# Antibody Fv edits against a DUF3892 domain-containing protein

Target, a DUF3892 domain-containing protein: MSERKQISCINKNDRSSAYERIASVGGTHNGLRWKLSLSTAILAIENKTSSFYTSVGGHVRNVIVSTRNGVKYLKTEADHDTPDNLLSLPECP

Starting Fv, numbered sequentially along each chain: VH: EVQLQQSGAELVRPGASVKLSCKASGYTFTDGPLHWVKQTPVHGLEWIGAINPENGSTVYNQKFKGKATLTADISSTTAYMELRSLTSEDSAVYFCISIPPNQGPRYWGQGTTLTVSS VL: DIVMTQSPSSLAVSAGEKVTLSCKSSQSLLQPGSDDNDLAWYQQKPGLSPTLLIYWASNRESGVPDRFTGSGSGTDFTLTITSVQAEDLAVYYCKQYYKLYTFGGGTKLEIK

Here is the predicted structure of the unmutated complex.
């Protein structure tokens, strides 16, 4: 069973590249707090075991896997290239 | 392979408490939530609640608040459900379910039969 | 709470026949911004734990035979079994996972 979860927070690392700065994504789904490393979230999307979205200002956007210079990262469908919508989310507790 | 091994059948008296266990193996226990479901002939399958083993966060079906308490022990990769103030209405088969976020099919334990009888 | 209603409660058919099981929800299970409905179908054979057949209303779980097909959207869903086999003797449950988790009452399928 694949669940669709809202990403409402991230944890950033100290890397300078925006494409590598997201370390973890998280949120609350059906009352249960969750947090996943970036690599686990990417695998979940690719294996279709979970899907993710953001909801900001009433706008729902799917989260997708993208590749830059051979490195996989997450972004929203609304992002042009850099994951600016995800990077604007608050830090996970 | 992913396995959920549940504790054996229980026969208990009304008013007692019981603690059922669900031992997980074959995946990283903290990667996904563990759910509990009750099955009776009258009501079919009913979701009880879930726990995130990583942080101890829980959520309960309103019907089971005050009845069920979910815990998890990371070191033994075991989830527990305590049922308190038992009545005959608590007689059921109870299943634990693992939902790993990055793995294949959902996994159900084999079920634990609880009989509450005088 | 989302109420899930299954019909019929039971039926008996001959091997090789086609059956259609109904599942209705009290509100739409279609996720905002998605084409996916948060509905699953489970099969429970006698004496065994339930197993997942279908997720997102129509996506067959790995290893599930092609004769099992899920369809529907919003509030009305069906599980179709073409050419029913003797091993399909089971109770079939739908489950919503749109908001919390609710199972339907189940449909018992018997093979004559």
């Amino acid at each position: 069973m694949s669940e669709r979860k809202q990403i409402s927070c991230i944890n950033k690392n100290d890397r300078s590249s925006a494409y590598e700065r997201i370390a973890s994504v998280g949120g609350t789904h059906n009352g249960l707090r969750w947090k996943l490393s970036l690599s686990t979230a990417i695998l979940a999307i690719e294996n279709k075991t979970s899907s993710f979205y953001t909801s900001v200002g009433g706008h729902v956007r799917n989260v997708i896997v993208s590749t830059r210079n051979g490195v996989k990262y997450l972004k929203t469908e609304a992002d042009h290239d850099t994951p600016d919508n995800l990077l604007s989310l608050p830090e996970c507790p | 392979e992913v396995q959920l091994q549940q504790s054996g059948a229980e026969l208990v008296r009304p008013g007692a408490s019981v603690k059922l266990s669900c031992k997980a193996s074959g995946y990283t226990f903290t990667d996904g939530p563990l759910h509990w479901v009750k099955q009776t002939p009258v009501h079919g399958l009913e979701w009880i609640g879930a726990i995130n083993p990583e942080n101890g966060s829980t959520v309960y079906n309103q019907k089971f608040k005050g009845k069920a308490t979910l815990t998890a022990d990371i070191s033994s990769t075991t989830a527990y459900m305590e049922l308190r103030s038992l009545t005959s209405e608590d007689s059921a088969v109870y299943f634990c379910i693992s939902i790993p976020p990055n793995q294949g099919p959902r996994y159900w334990g084999q079920g634990t039969t609880l009989t509450v009888s005088s | 709470d989302i109420v899930m209603t299954q019909s019929p409660s039971s039926l008996a058919v001959s091997a090789g026949e086609k059956v259609t099981l109904s599942c209705k929800s009290s509100q739409s299970l279609l996720q905002p911004g998605s084409d996916d409905n948060d509905l699953a179908w489970y099969q429970q054979k006698p004496g065994l734990s339930p197993t997942l057949l279908i997720y997102w209303a129509s996506n067959r779980e790995s290893g599930v035979p092609d004769r099992f097909t899920g369809s529907g959207s919003g509030t009305d869903f069906t599980l179709t079994i073409t050419s029913v086999q003797a091993e399909d003797l089971a109770v079939y449950y739908c489950k919503q996972y749109y908001k919390l988790y609710t199972f339907g009452g189940g449909t018992k399928l018997e093979i004559k």

All structures were computer-generated, and the binding effects were predicted from them rather than measured.

## The target stretch from Asn30 to Trp34

Editing VL Leu100 to Asn was predicted to impair engagement severely. The leucine had rested against target Asn30 and hydrogen-bonded to it through its backbone. The variant could not be placed reliably on the target, so a need for nonpolar packing here was only an inference. The starting design remained the running best.

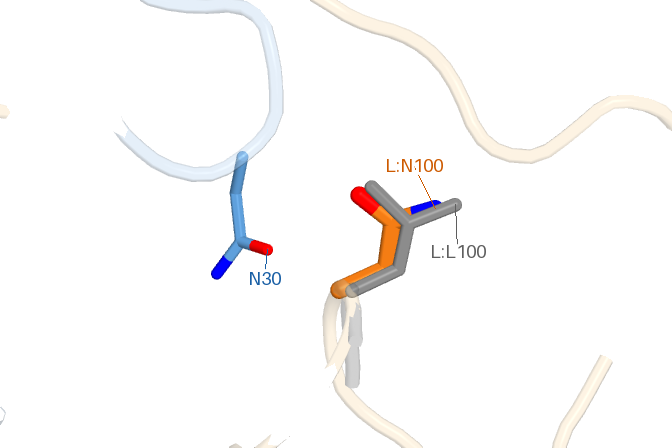
VL Leu100 to Asn beside target Asn30, with the old side chain gray, the new one orange and the target blue. Each close-up shows one of several predicted models, with close polar atoms joined by dashes; the text goes by what most predictions agree on, which may be fewer bonds.

The predicted effect of VH Asn52 to Gln on binding was positive. Asparagine had packed against target Leu32 and hydrogen-bonded to the Arg33 backbone, whereas the longer glutamine only grazed target Leu32, Arg33 and Trp34. Nearby, VH Asn55 gained a hydrogen bond to the same backbone, although that trade did not clearly explain the improvement. This variant became the running best.

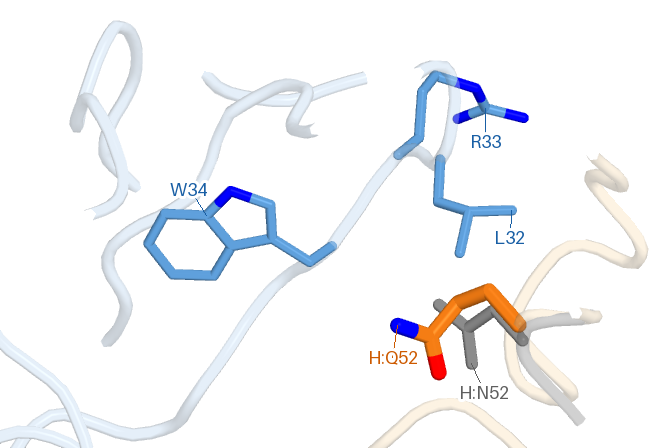
VH Asn52 to Gln with target Leu32, Arg33 and Trp34.

For VH Asn55 to Glu, the computed binding verdict was unfavorable. Glutamate still packed against target Arg33 and formed a salt bridge with it, but the hydrogen bond to its backbone disappeared. An amide can donate a hydrogen bond and a carboxylate cannot, which may have mattered more than pairing charges. The edit was dropped.

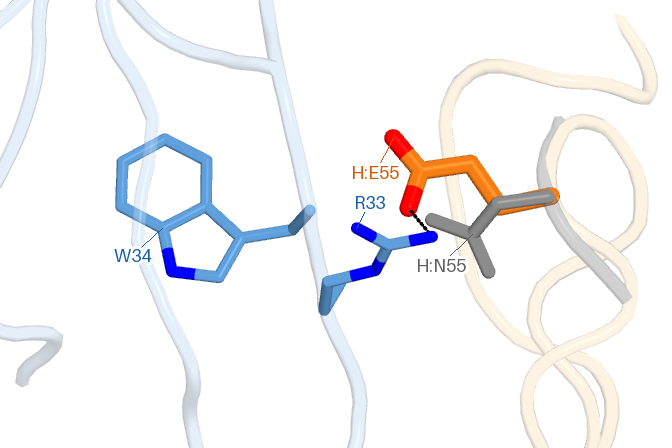
VH Asn55 to Glu with target Arg33 and Trp34.

## The target's N-terminus and helix

Predicted binding strength for the VL Ser34 to Thr variant seemed level with the running best. Both small hydroxyl side chains lay against target Arg4, and the extra methyl group found no new partner. Serine stayed.

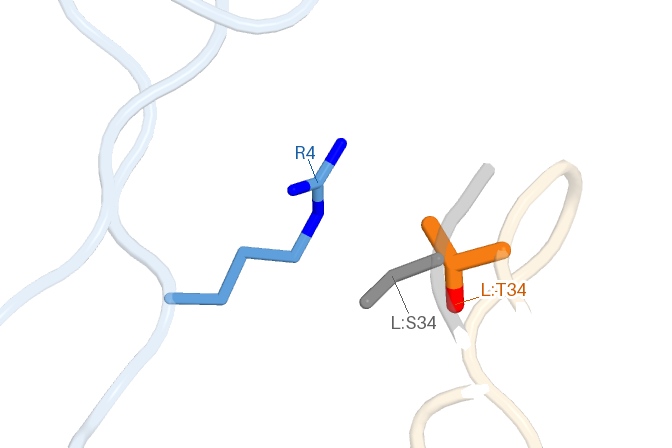
VL Ser34 to Thr beside target Arg4.

VL Tyr55 to Leu was predicted to destabilize the complex. This framework tyrosine had packed against target Ser2, which leucine scarcely reached. Contacts also vanished between VH Asn102 and target Thr40 and between VH Arg106 and target Met1, suggesting that the ring helped seat the wider interface. Tyrosine was retained.

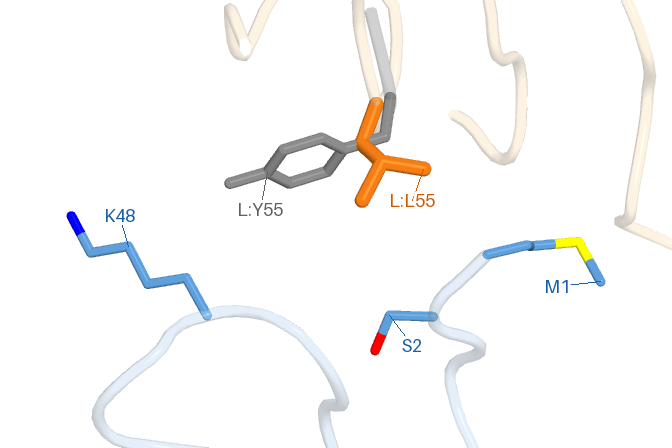
VL Tyr55 to Leu with target Met1, Ser2 and Lys48.

The binder was next changed by VH Gln52 to Asn, VH Pro101 to Ile and VH Asn102 to Glu, and what followed was a predicted impairment. VH Asn52 regained its bond to the target Arg33 backbone, while VH Ser57 and Val59 picked up packing against target Arg33 and Gly31, respectively.

In VH CDR3, isoleucine kept proline's contact with target Leu36 and its backbone bond to Thr49, but lost Thr40. VH Asn102 had lain along target helix residues Thr40, Leu43 and Ala44, with a backbone bond to Asn47; glutamate merely brushed target Asn47 and Thr49. A looser hold on the helix plausibly explained the result, though no edit could be blamed alone. None was kept.

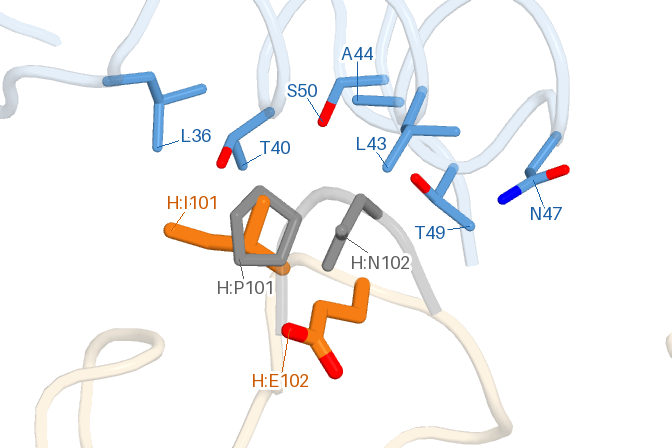
VH Pro101 to Ile and Asn102 to Glu with target Leu36, Thr40, Leu43, Ala44, Asn47 and Thr49.

With VL Tyr97 to Thr, engagement was expected to be preserved. This CDR3 tyrosine had covered target Met1, Ser2 and Glu3 and bonded to the Ser2 backbone, while threonine only skimmed target Asn30. VL Tyr55 and Trp56 gave up interactions with target Ser2 and settled against Met1, which VL Tyr101 released. The rearranged aromatic neighbors may have compensated for the missing ring. The running best was unchanged.

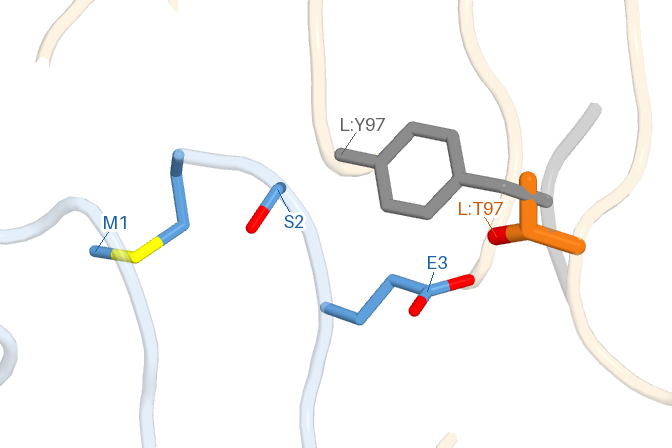
VL Tyr97 to Thr with target Met1, Ser2 and Glu3.

The computed effect of VH Arg106 to Leu on binding was neutral. Either side chain at this CDR3 position packed against target Met1, which gained VL Leu52 as a partner and lost VL Tyr101. Nonpolar contact apparently sufficed without the positive charge. Arginine stayed.

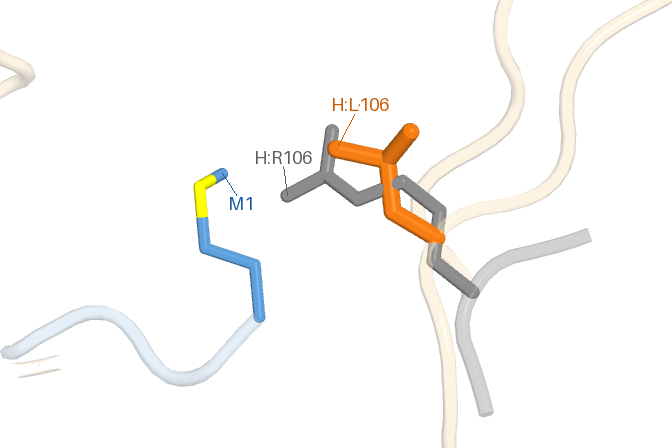
VH Arg106 to Leu beside target Met1.

## The VH loops and VL tyrosines

For VH Ser57 to Thr with VL Tyr101 to Leu, the predicted verdict was strongly unfavorable. The CDR2 serine had bonded to the target Arg33 backbone. The CDR3 tyrosine had packed against target Met1, Glu3 and Asn30 and hydrogen-bonded to the latter two. No dependable pose emerged, and this variant alone could not separate the edits. Both were discarded.

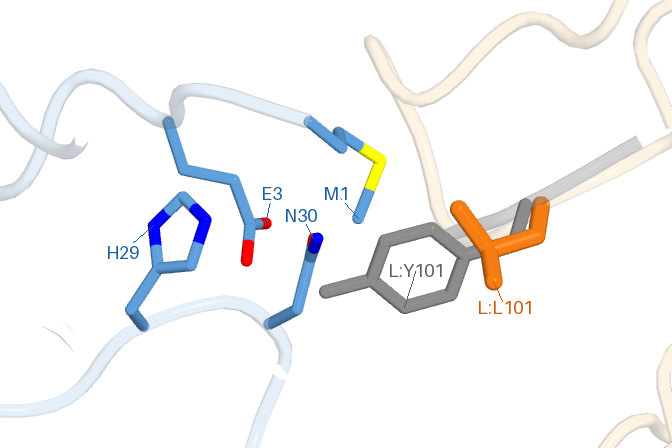
VL Tyr101 to Leu, laid onto the earlier design's pose, with target Met1, Glu3, His29 and Asn30.

Modelled binding for the variant combining VH Ala50 to Phe, VH Pro101 to Leu and VH Arg106 to Val seemed far weaker than for the running best. Alanine had lightly touched target Leu32, proline had met Leu36, Thr40 and Thr49, and arginine had leaned on Met1. A ring replacing the small CDR2 alanine might have caused crowding, but without a trustworthy pose the cause stayed open. The variant was set aside.

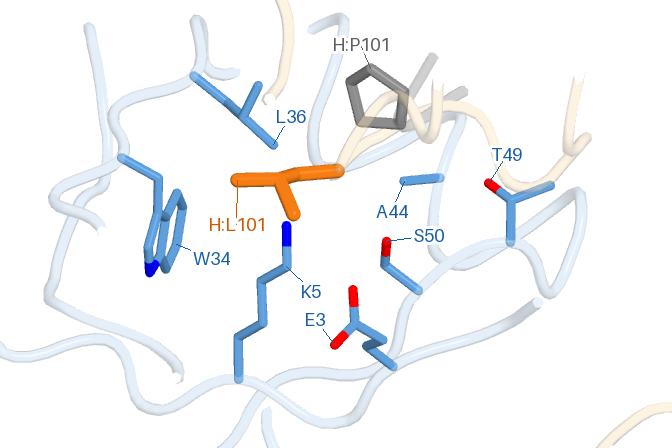
VH Pro101 to Leu, laid onto the earlier design's pose, with target Lys5, Leu36, Thr49 and Ser50.

Together, VH Asp31 to Gln, VH Ala50 to Trp and VH Asn55 to Trp were predicted to destabilize the complex greatly. The CDR1 aspartate had only grazed target Leu36 and Thr40, and the alanine Leu32, while the asparagine had held Arg33 by packing and a hydrogen bond. The binding geometry was again uncertain. Two tryptophans may have overfilled VH CDR2, but neither was tested alone. Nothing was carried forward.

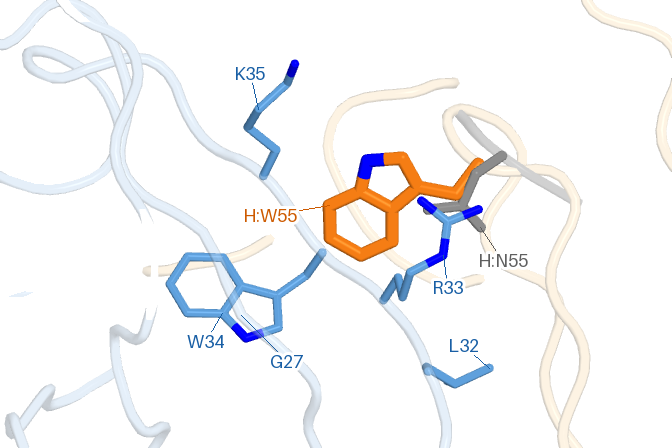
VH Asn55 to Trp, laid onto the earlier design's pose, with target Leu32, Arg33, Trp34 and Lys35.

The binder was then changed by VL Tyr101 to Leu alone, and a large predicted impairment followed. Lacking tyrosine's reach and hydroxyl, leucine made no lasting target contact, forfeiting the bonds to target Glu3 and Asn30. VH Asn102, VH Arg106 and VL Tyr55 also lost their packing against target Thr40, Met1 and Ser2, respectively. This edit could therefore account for the earlier result with VH Ser57 to Thr. Tyrosine stayed.

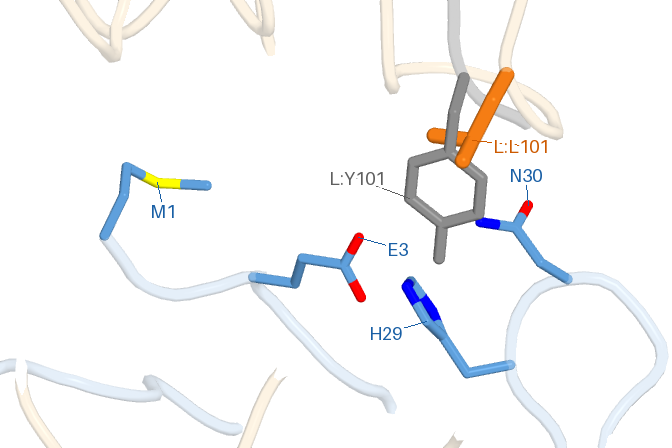
VL Tyr101 to Leu with target Met1, Glu3, His29 and Asn30.

With VL Tyr55 to Ile, engagement was expected to be impaired. Isoleucine lost tyrosine's contact with target Ser2 and hardly reached Met1. VH Arg106 released target Met1, and VL Tyr97 released Met1 and Glu3. New packing of VL Trp56 on target Met1 and VH Ser57 on target Arg33 apparently did not compensate. Like leucine, isoleucine seemed too short to replace the ring, and it was dropped.

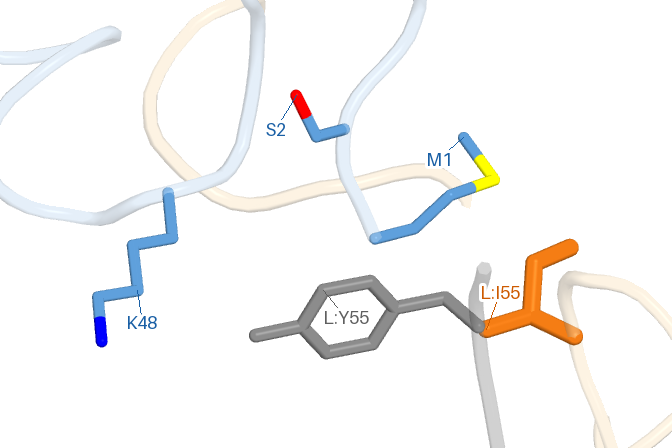
VL Tyr55 to Ile with target Met1, Ser2 and Lys48.

## The target's Arg4, Lys5, Asn30 and Arg33

The predicted effect of VH Pro101 to Glu with VL Leu100 to Phe was positive. Glutamate kept the contact with target Leu36 and the backbone bond to Thr49, lost Thr40, and added a salt bridge to Lys5 and a hydrogen bond to Ser50. Phenylalanine preserved leucine's packing and backbone bond with target Asn30.

Elsewhere, VH Gln103 gained a backbone bond to target Thr49, and VH Ser57 and Val59 closed against target Arg33 and Gly31. VH Asn102 lost target Thr40 and Ala44, and VL Tyr55 lost target Ser2. The carboxylate's new partners offered a plausible explanation, but neither edit was isolated. Both entered the running best.

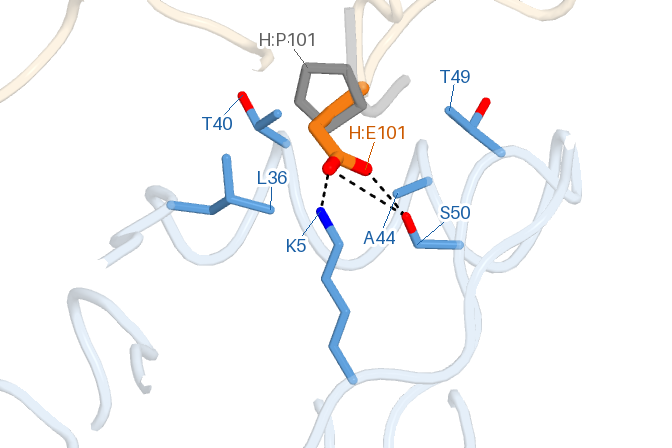
VH Pro101 to Glu with target Lys5, Leu36, Thr40, Thr49 and Ser50.

For VH Gln52 to Asn, VH Pro105 to Arg and VL Gln31 to Glu together, the computed verdict was favorable. VH position 52 exchanged packing on target Trp34 for packing on Leu32 and a bond to the Arg33 backbone. Neither residue at VH 105, in CDR3, touched the target consistently. In VL CDR1, glutamate lay against target Arg4 as glutamine had, perhaps adding charge attraction, though no salt bridge appeared. Credit could not be assigned, especially as glutamine had earlier been favored at VH 52. All three edits were kept.

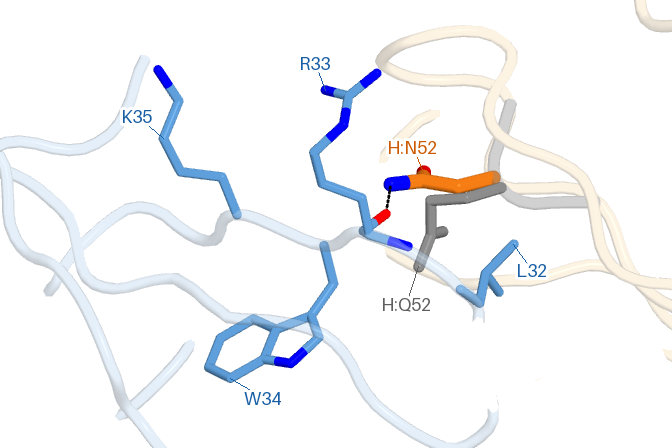
VH Gln52 to Asn with target Leu32, Arg33, Trp34 and Lys35.

Predicted binding for the variant with VH Asn55 to Met and VL Phe100 to Gln seemed weaker than for the running best. Methionine spread across target Arg33, Trp34 and Lys35 but lost the bond to the Arg33 backbone. Glutamine kept the backbone bond to target Asn30 without phenylalanine's packing. VL Tyr101 also let go of target Asn30, and VL Glu31 of target Arg4, while VH Asp31 gained packing and a hydrogen bond with target Thr40. Either edit could have been responsible, and neither was kept.

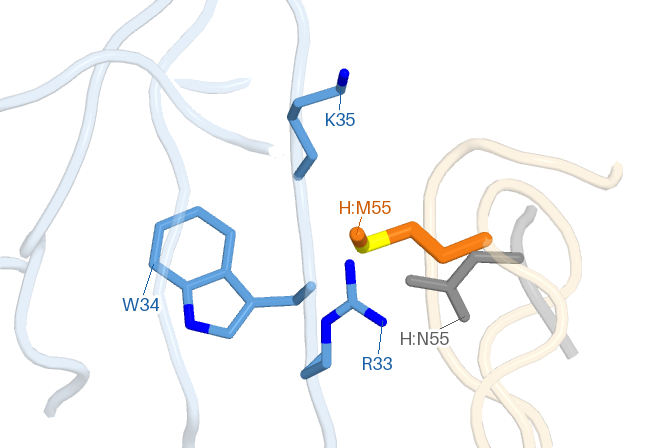
VH Asn55 to Met with target Arg33, Trp34 and Lys35.

## The whole interface

The overall best design carried VH Pro101 to Glu, VH Pro105 to Arg, VL Gln31 to Glu and VL Leu100 to Phe, with VH position 52 back at asparagine. Its interface was modelled with confidence, and its predicted binding was far better than the starting design's.

Final Fv: VH: EVQLQQSGAELVRPGASVKLSCKASGYTFTDGPLHWVKQTPVHGLEWIGAINPENGSTVYNQKFKGKATLTADISSTTAYMELRSLTSEDSAVYFCISIPENQGRRYWGQGTTLTVSS VL: DIVMTQSPSSLAVSAGEKVTLSCKSSQSLLEPGSDDNDLAWYQQKPGLSPTLLIYWASNRESGVPDRFTGSGSGTDFTLTITSVQAEDLAVYYCKQYYKFYTFGGGTKLEIK

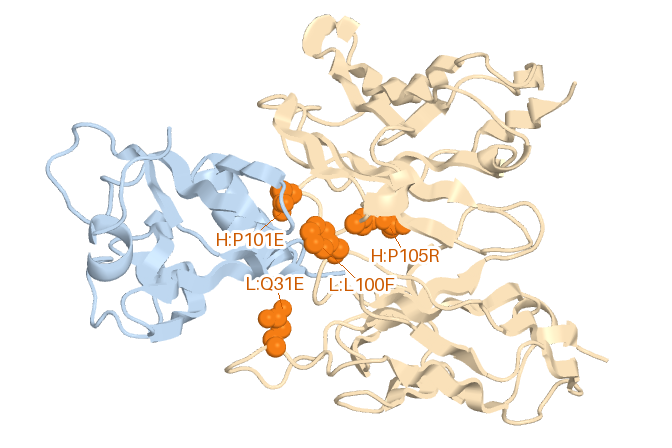
The final complex, with the target pale blue, the binder pale orange and side chains that differ from the start as orange spheres.

## What this target wanted from a binder

Around target Glu3 and Asn30, the predictions favored a hydrogen-bonding tyrosine at VL 101 beside a hydrophobic leucine or phenylalanine at VL 100. At target Met1 and Ser2, they favored the ring of VL Tyr55, accompanied by VL Trp56, while VL 97 tolerated threonine and VH 106 leucine.

The target Arg33 backbone was best served by short polar side chains at VH 55 and 57 and an amide at VH 52, whose preferred length remained unsettled. Glutamates at VH 101 and VL 31 complemented target Lys5 and Arg4, although both were supported only by combined edits.

The predictions disfavored aliphatic replacements for VL Tyr55 or Tyr101, a polar amide at VL 100, and loss of the VH Asn55 amide. On weaker evidence from combined edits, they also argued against bulky aromatics at VH 50 and against disturbing VH Asn102 on the target helix.